Mutating a minibinder against a DUF1330 domain-containing protein

The target is a DUF1330 domain-containing protein from Alphaproteobacteria.

Target sequence: MIHMLSGFNLKDDESLETFRADYAAFVKDLEAAGVIAGASPLARRVADTPMDTVEDNPRQYFSVLSFRDRAQLDASYAHIEARAAPGTSSHLTMYRRLRDTVFTCWEDMG

Starting binder sequence: QEIPPEIAAKRKELATKLKGDAAKLVFKAMMQADQGELDVTDEEYDAIVEAIKKEGKEETIPSLKAVIDYYR

Computed backbone of the complex, before any changes:
């Protein structure tokens, strides 16, 4: 199984409540299209702990999308790019609220 | 708010045809574009073009140019 961690910040003046709703709608669209195997809950950084060692532009929010294999990962990327056209609002609506987005992909070894 | 269908089709072409370093550079640029933060210098544009040429995907260069010009 392949996973993608997304880390990001909200833009100034953006509502977390609105973003949470848009993220849920985005996940629903991906699930309905069959291009992800799962999604983590939207997560918030817990910075007040010695176990948080991030030093370079820490992101405040995180999510994990999961894919069965490389084919589903590639289909998800193609789906998101195709859905950026008019009438494909969930991805674009969500991402315009964000800044500093970083992505890391990994595969389960066991 | 929403992008023209021809730009979306070109973004999809880039996403499906590019695989190596060019794919990473384009993916990063398109995420920045979605966030309204795309600011590609001539040097950065040239680096993407060179990565595309290294993959033998020169036919996608007109699509890259059209997409970058739209977001400028």
């Amino acid at each position: 199984m392949i996973h993608m961690l997304s880390g990001f910040n909200l833009k100034d003046d953006e509502s977390l409540e609105t973003f949470r709703a848009d993220y849920a709608a985005f996940v629903k669209d991906l699930e309905a299209a069959g291009v992800i195997a799962g999604a983590s809950p939207l997560a918030r950084r817990v910075a007040d702990t010695p176990m948080d060692t991030v030093e370079d532009n820490p992101r405040q929010y995180f999510s994990v999308l999961s894919f069965r294999d490389r084919a589903q990962l590639d289909a998800s990327y193609a789906h998101i790019e195709a859905r950026a056209a008019p009438g494909t609002s969930s991805h674009l609506t969500m991402y315009r609220r964000l800044r500093d987005t970083v992505f890391t992909c990994w595969e389960d070894m066991g | 708010q929403e992008i023209p269908p021809e730009i979306a089709a070109k973004r999809k072409e880039l996403a499906t045809k590019l695989k190596g370093d060019a794919a990473k550079l384009v993916f990063k640029a398109m995420m920045q574009a979605d966030q309204g933060e795309l600011d590609v210098t001539d040097e950065e544009y040239d680096a993407i073009v060179e990565a595309i040429k290294k993959e033998g995907k020169e036919e996608t260069i007109p699509s890259l140019k059209a997409v970058i010009d739209y977001y400028r």

Every structure here is computed, and every verdict on binding is a prediction drawn from a modelled interface rather than a measurement.

1. Q: The starting binder has no reliable placement on the target, so its contacts are unknown. Would I3V, in its opening loop, and F27V, in helix 2, make it better? A: Probably not; predicted binding is worse. Both side chains become smaller, but this design cannot be placed either, so the cause is unclear.

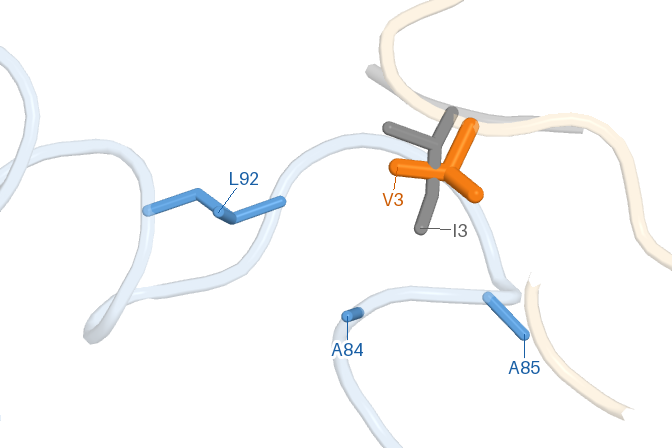
Binder mutation I3V with target A84, A85 and L92; close-ups show the old side chain in gray, the new one in orange and target residues in blue. These views use one predicted model apiece and draw its polar contacts as dashes; a bond that most other predictions lack is treated as absent in the text.

2. Q: M31F puts a rigid ring in place of a flexible side chain in the binder's helix 2. Would it tighten or loosen the grip on the target? A: Loosen it, by prediction. Position 31 may need methionine's flexibility, though no trustworthy contacts confirm this.

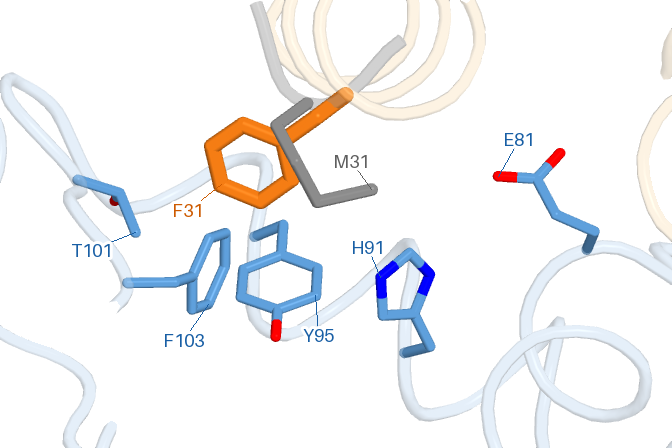
Binder mutation M31F with target E81, H91, Y95, T101 and F103.

3. Q: F27M removes a ring from helix 2, and Q35S shortens a polar side chain further along it. Is binding enhanced by this pair? A: No, it is predicted to be diminished. The binder's position stays uncertain, and this design alone cannot separate the mutations.

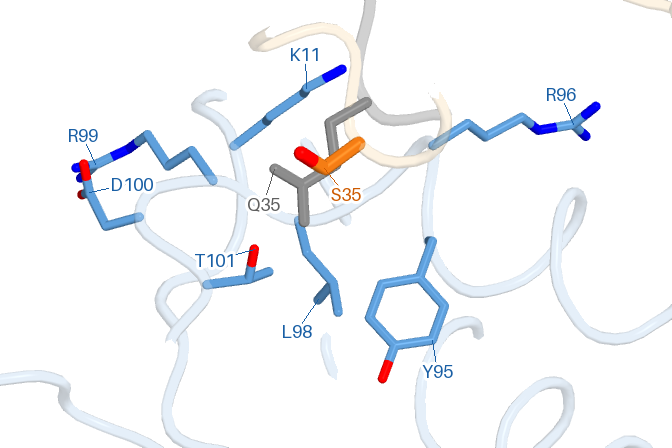
Binder mutation Q35S with target K11, Y95, R96, L98, R99, D100 and T101.

4. Q: F27I trades the same ring for a branched side chain, while E37K reverses a charge in the loop after helix 2. Would they improve the binder? A: Probably not; it looks worse in the model. There are no dependable contacts to explain why.

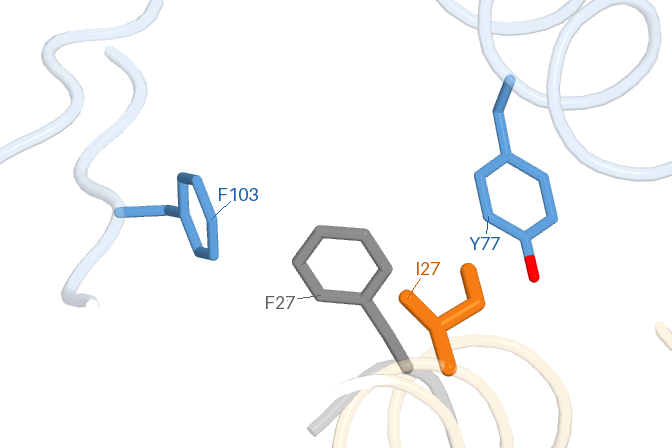
Binder mutation F27I with target Y77 and F103.

5. Q: Would Q1G, which strips the side chain from the binder's first loop residue, tighten or loosen the grip? A: Neither, likely; predicted binding is about the same. The binder still finds no clear site, and the mutation is not kept.

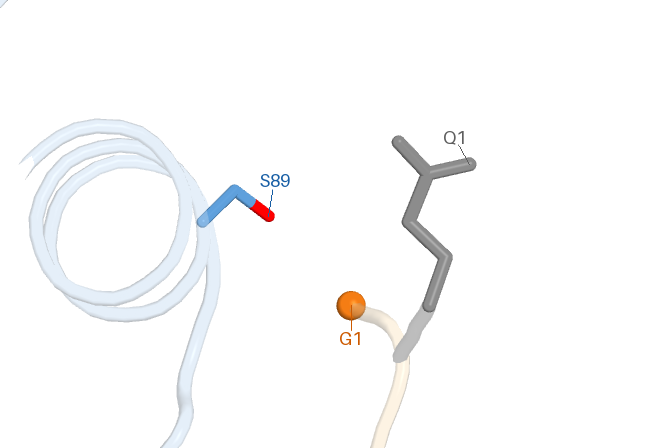
Binder mutation Q1G with target S89, the old binder laid onto the new pose.

6. Q: Is binding enhanced by P5W and A15M, which add hydrophobic bulk to the binder's helix 1? A: No, computed binding is diminished. Neither new side chain has an identifiable partner on the target, so the reason stays open.

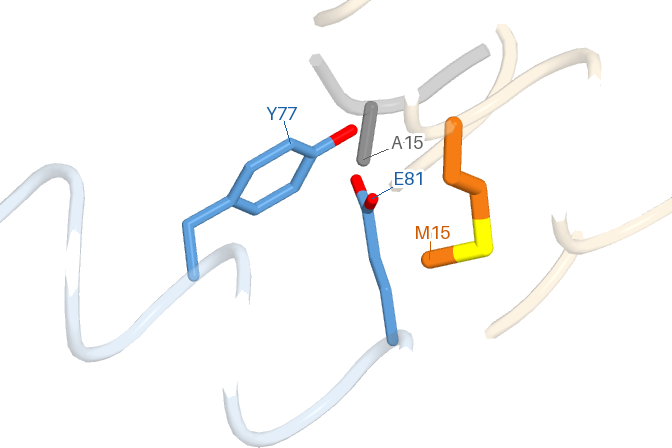
Binder mutation A15M with target Y77 and E81.

7. Q: E2L replaces an acid in the opening loop with a hydrophobic side chain. Would it make the binder better? A: Probably not; the prediction is worse. Position 2 may prefer a polar residue, although the modelled complex is too uncertain to show why.

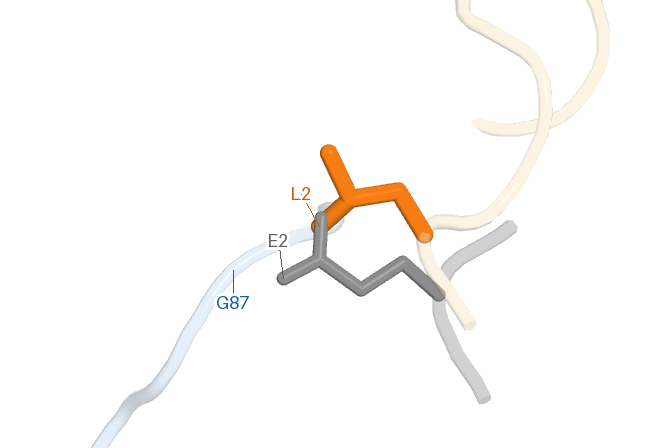
Binder mutation E2L with target G87, the old binder laid onto the new pose.

8. Q: Would E2L together with A15R, which adds a long, positive side chain to helix 1, tighten or loosen the grip? A: Loosen it, the model suggests. Adding arginine does not rescue the leucine design, and the binder remains without a settled position.

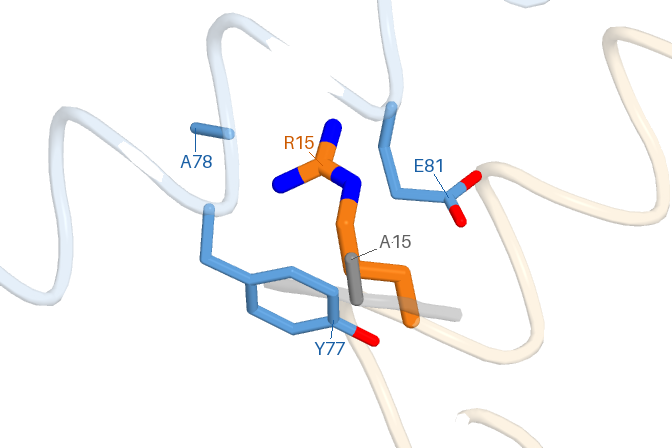
Binder mutation A15R with target Y77, A78 and E81.

9. Q: Is binding enhanced by E2F and P4W, which put aromatic rings in the binder's opening loop? A: No, it is expected to be diminished. This fits a dislike of hydrophobic residues at position 2, but losing the proline could matter too, and no contacts can be trusted.

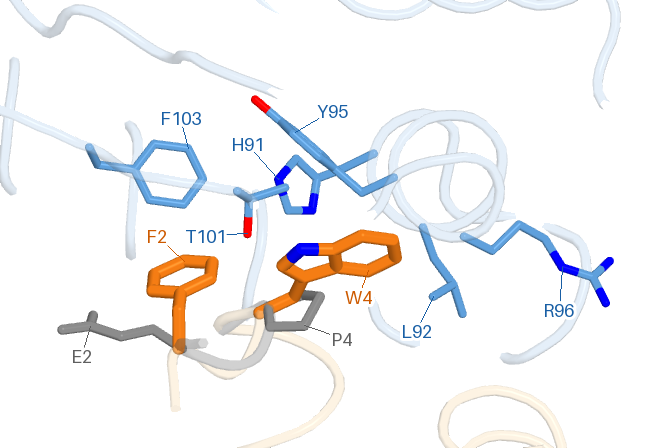
Binder mutations P4W and E2F with target H91, L92, Y95, R96, T101 and F103, the old binder laid onto the new pose.

10. Q: The starting sequence is still the best design so far. Would Q35S alone, at the end of helix 2, make it better? A: Probably, yes; predicted binding improves, and Q35S is carried forward. The binder now has a defined position, with its S35 backbone hydrogen bonding to target K11. Because that bond uses the backbone, serine may help by being small enough to let the helix approach. The result also points to F27M as the harmful mutation in design 3.

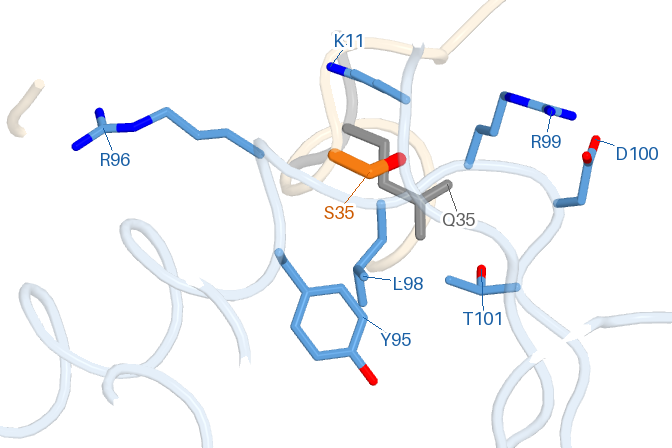
Binder mutation Q35S with target K11, Y95, R96, L98, R99, D100 and T101.

11. Q: Binder Q1 only grazes target L92 and R96. Binder D34, in helix 2, lies against target H91, L92 and Y95, near the like-charged E81. It forms a salt bridge with target R83, a hydrogen bond to H91 and a backbone bond with R96. Would Q1G with D34N tighten or loosen the grip? A: Loosen it greatly, by prediction. The binder loses its defined position. Asparagine cannot form the salt bridge, and Q1G made little difference earlier, so D34N is the likelier cause, though it is not tested alone.

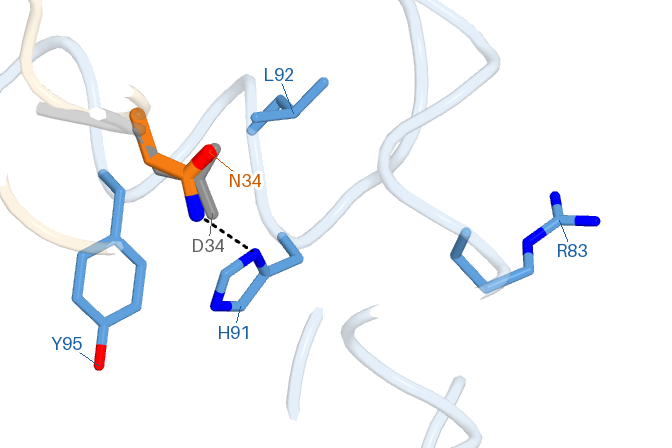
Binder mutation D34N with target R83, H91, L92 and Y95.

12. Q: Binder M30, in helix 2, just brushes target E81. Is binding enhanced by M30F? A: Yes, predicted binding is enhanced, and M30F joins Q35S in the best design so far. The ring rests against target E81, and binder S35 gains contact with target Y95. A broad, flat side chain probably covers the glutamate's carbon atoms better than methionine does.

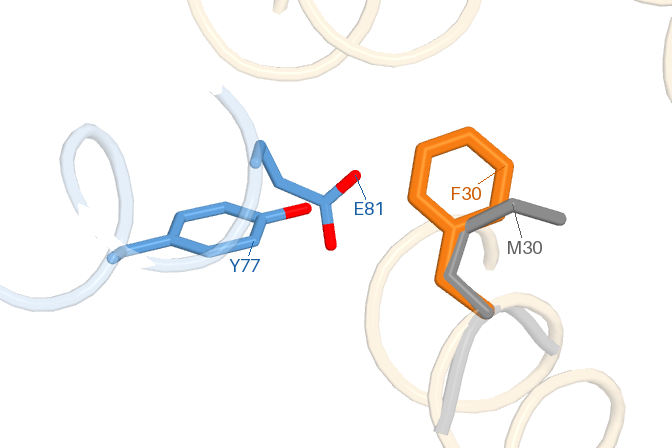
Binder mutation M30F with target Y77 and E81.

13. Q: Binder F27 sits against target Y77 and F103, and binder F30 against target E81. Would F27E and F30Y make the binder better? A: Probably not; it looks far worse in the model and can no longer be placed reliably. A charge between aromatic neighbours is likely costly, and every design that replaces F27 fares worse. However, each includes another mutation, and here the tyrosine hydroxyl may contribute.

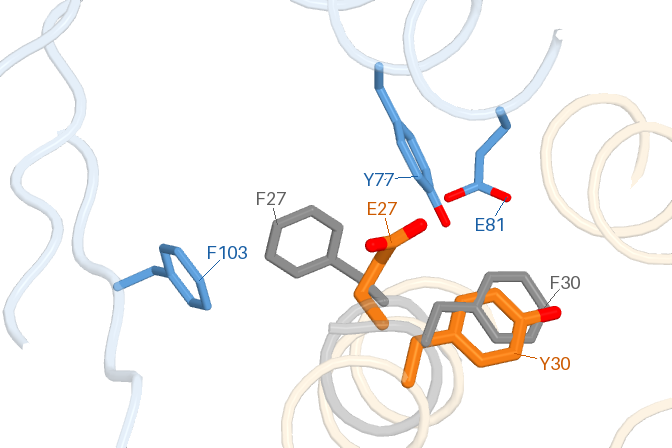
Binder mutations F27E and F30Y with target Y77, E81 and F103, the variant laid onto the earlier design's pose.

14. Q: Binder K12, in helix 1, makes glancing contact with target E81 and A82. Would K12A tighten or loosen the grip? A: Neither, likely; computed binding is about the same, and K12 stays. Alanine still skims target E81, and the lysine seems to contribute little in this arrangement.

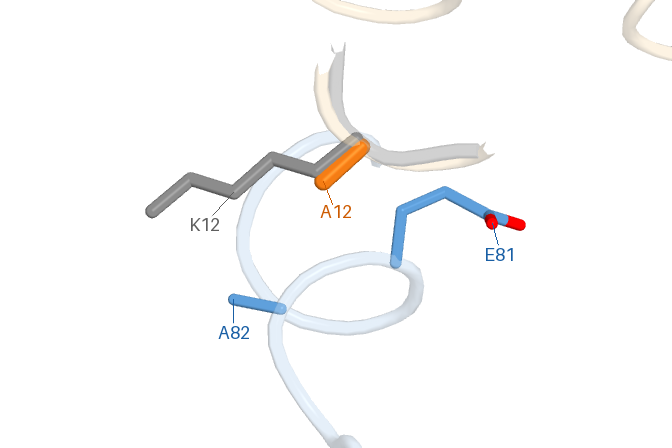
Binder mutation K12A with target E81 and A82.

15. Q: Binder Q1 lightly touches target L92 and R96, while binder F30 leans on target E81. Is binding enhanced by Q1M with F30M? A: No, it is diminished in the model. Binder M1 makes the same faint contacts as glutamine, and M30 scarcely reaches target E81. Undoing the gain of design 12 is the likely explanation.

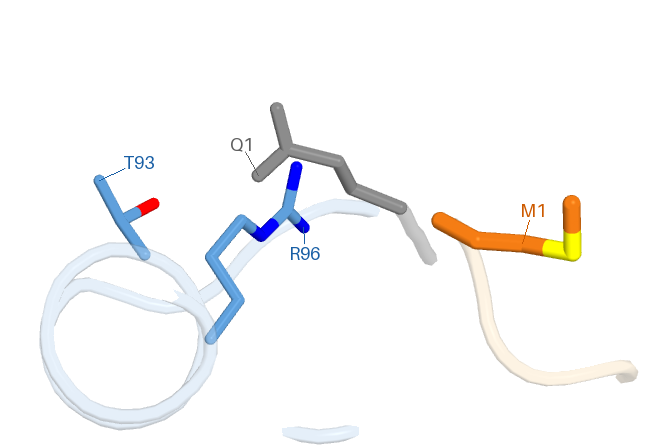
Binder mutation Q1M with target T93 and R96.

16. Q: In the binder's opening loop, E2 hydrogen bonds to target S89, and I3 lies against target R83 and L92. Would E2D and I3K make the binder better? A: Probably, yes; the predicted gain is large, and both are carried forward. Binder D2 nestles among target R83, A84, T88, S89 and L92, hydrogen bonds to the side chain and backbone of S89, and pairs backbones with G87. Binder K3 rests on target E81, hydrogen bonds to the backbones of I80, E81 and R83, and pairs backbones with A85. In helix 1, binder P5 and A8 now meet target A84. Binder A8 leaves target R83, binder A15 leaves target E81, and binder R11 escapes the like charge of target R83. The shorter acid probably fits the target loop more closely, while lysine may cap the carbonyls at the end of a target helix. Neither mutation can be credited alone.

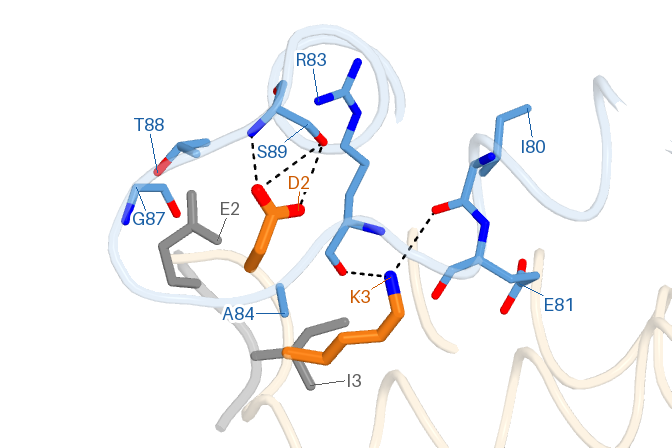
Binder mutations E2D and I3K with target I80, E81, R83, A84, G87, T88 and S89.

17. Q: In the best design so far, binder K12 rests against target A82. Would K12A tighten or loosen this design's grip? A: Loosen it greatly, the model predicts, so K12 stays. Binder A12 and A15 meet target E81, and binder D34 gains target L92, but binder D2 loses target T88, L92 and a hydrogen bond to S89. The lysine, dispensable in design 14, may now brace the binder so that its opening loop fits. A mutation's effect can depend on the rest of the sequence.

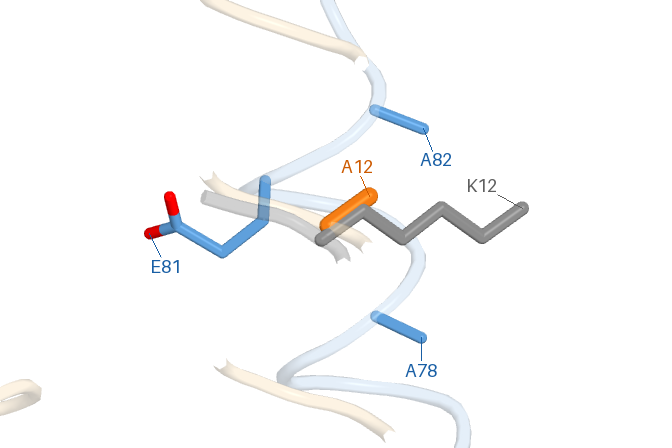
Binder mutation K12A with target A78, E81 and A82.

18. Q: Binder A23, in helix 2, has no consistent contact with the target. Is binding enhanced by A23G? A: No, predicted binding is essentially unaltered, and A23 is retained. Glycine makes no lasting contact either, so the methyl group probably matters little to the interface.

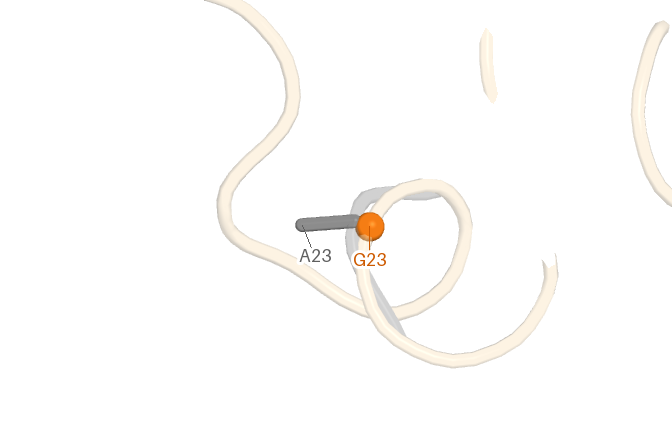
Binder mutation A23G, with no target residue close enough to be drawn.

19. Q: Binder A8, in helix 1, sits against target A84. Would the larger, branched side chain of A8T make the binder better? A: Probably not; predicted binding is far worse, and the mutation is dropped. Threonine only grazes target E81 and R83, while binder D2 loses its backbone bond with target G87 and its close fit against S89 and L92. The added bulk probably nudges the opening loop out of place.

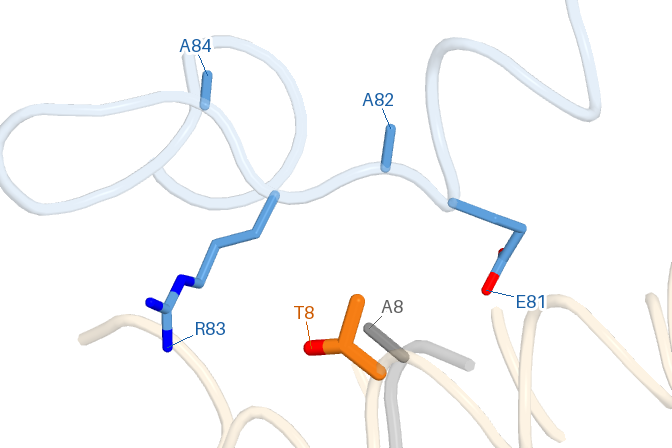
Binder mutation A8T with target E81, A82, R83 and A84.

The overall best is design 16, which carries E2D, I3K, M30F and Q35S. It is predicted to bind far better than the starting binder, and its interface is modelled with confidence.

Final binder sequence: QDKPPEIAAKRKELATKLKGDAAKLVFKAFMQADSGELDVTDEEYDAIVEAIKKEGKEETIPSLKAVIDYYR

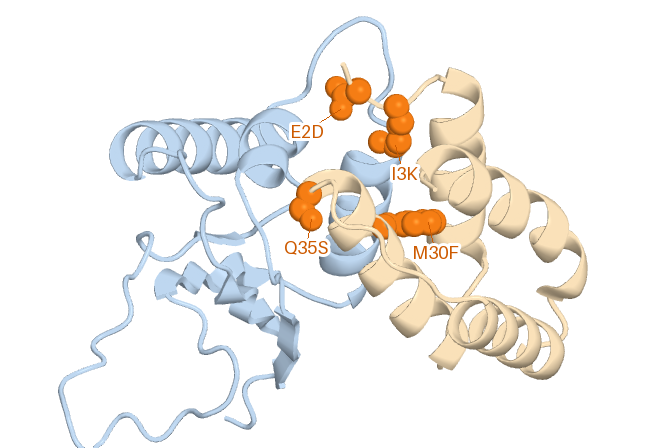
The whole final complex, with the target in pale blue, the binder in pale orange and the side chains that differ from the start as orange spheres.

The predictions favor a polar opening loop that bonds to the target's backbone between I80 and S89, using a short acid at binder position 2 together with lysine at position 3. In helix 1, they favor a small alanine at position 8 against target A84 and, with that loop in place, lysine at position 12 against target A82. Binder R11 adds a salt bridge to target E81, though its importance is untested.

In helix 2, they favor phenylalanine at position 27 against target Y77 and F103, another at position 30 against target E81, and methionine at position 31 against target H91, Y95 and F103. Serine suits position 35, near target K11 and Y95, and aspartate at position 34 is probably worth keeping.

The changes to avoid are hydrophobic residues at binder position 2, extra bulk at position 8, a ring at position 31 and loss of the ring at position 27. Mutations in helix 1 also call for care, since they can disturb the modelled contacts of binder D2 from a distance.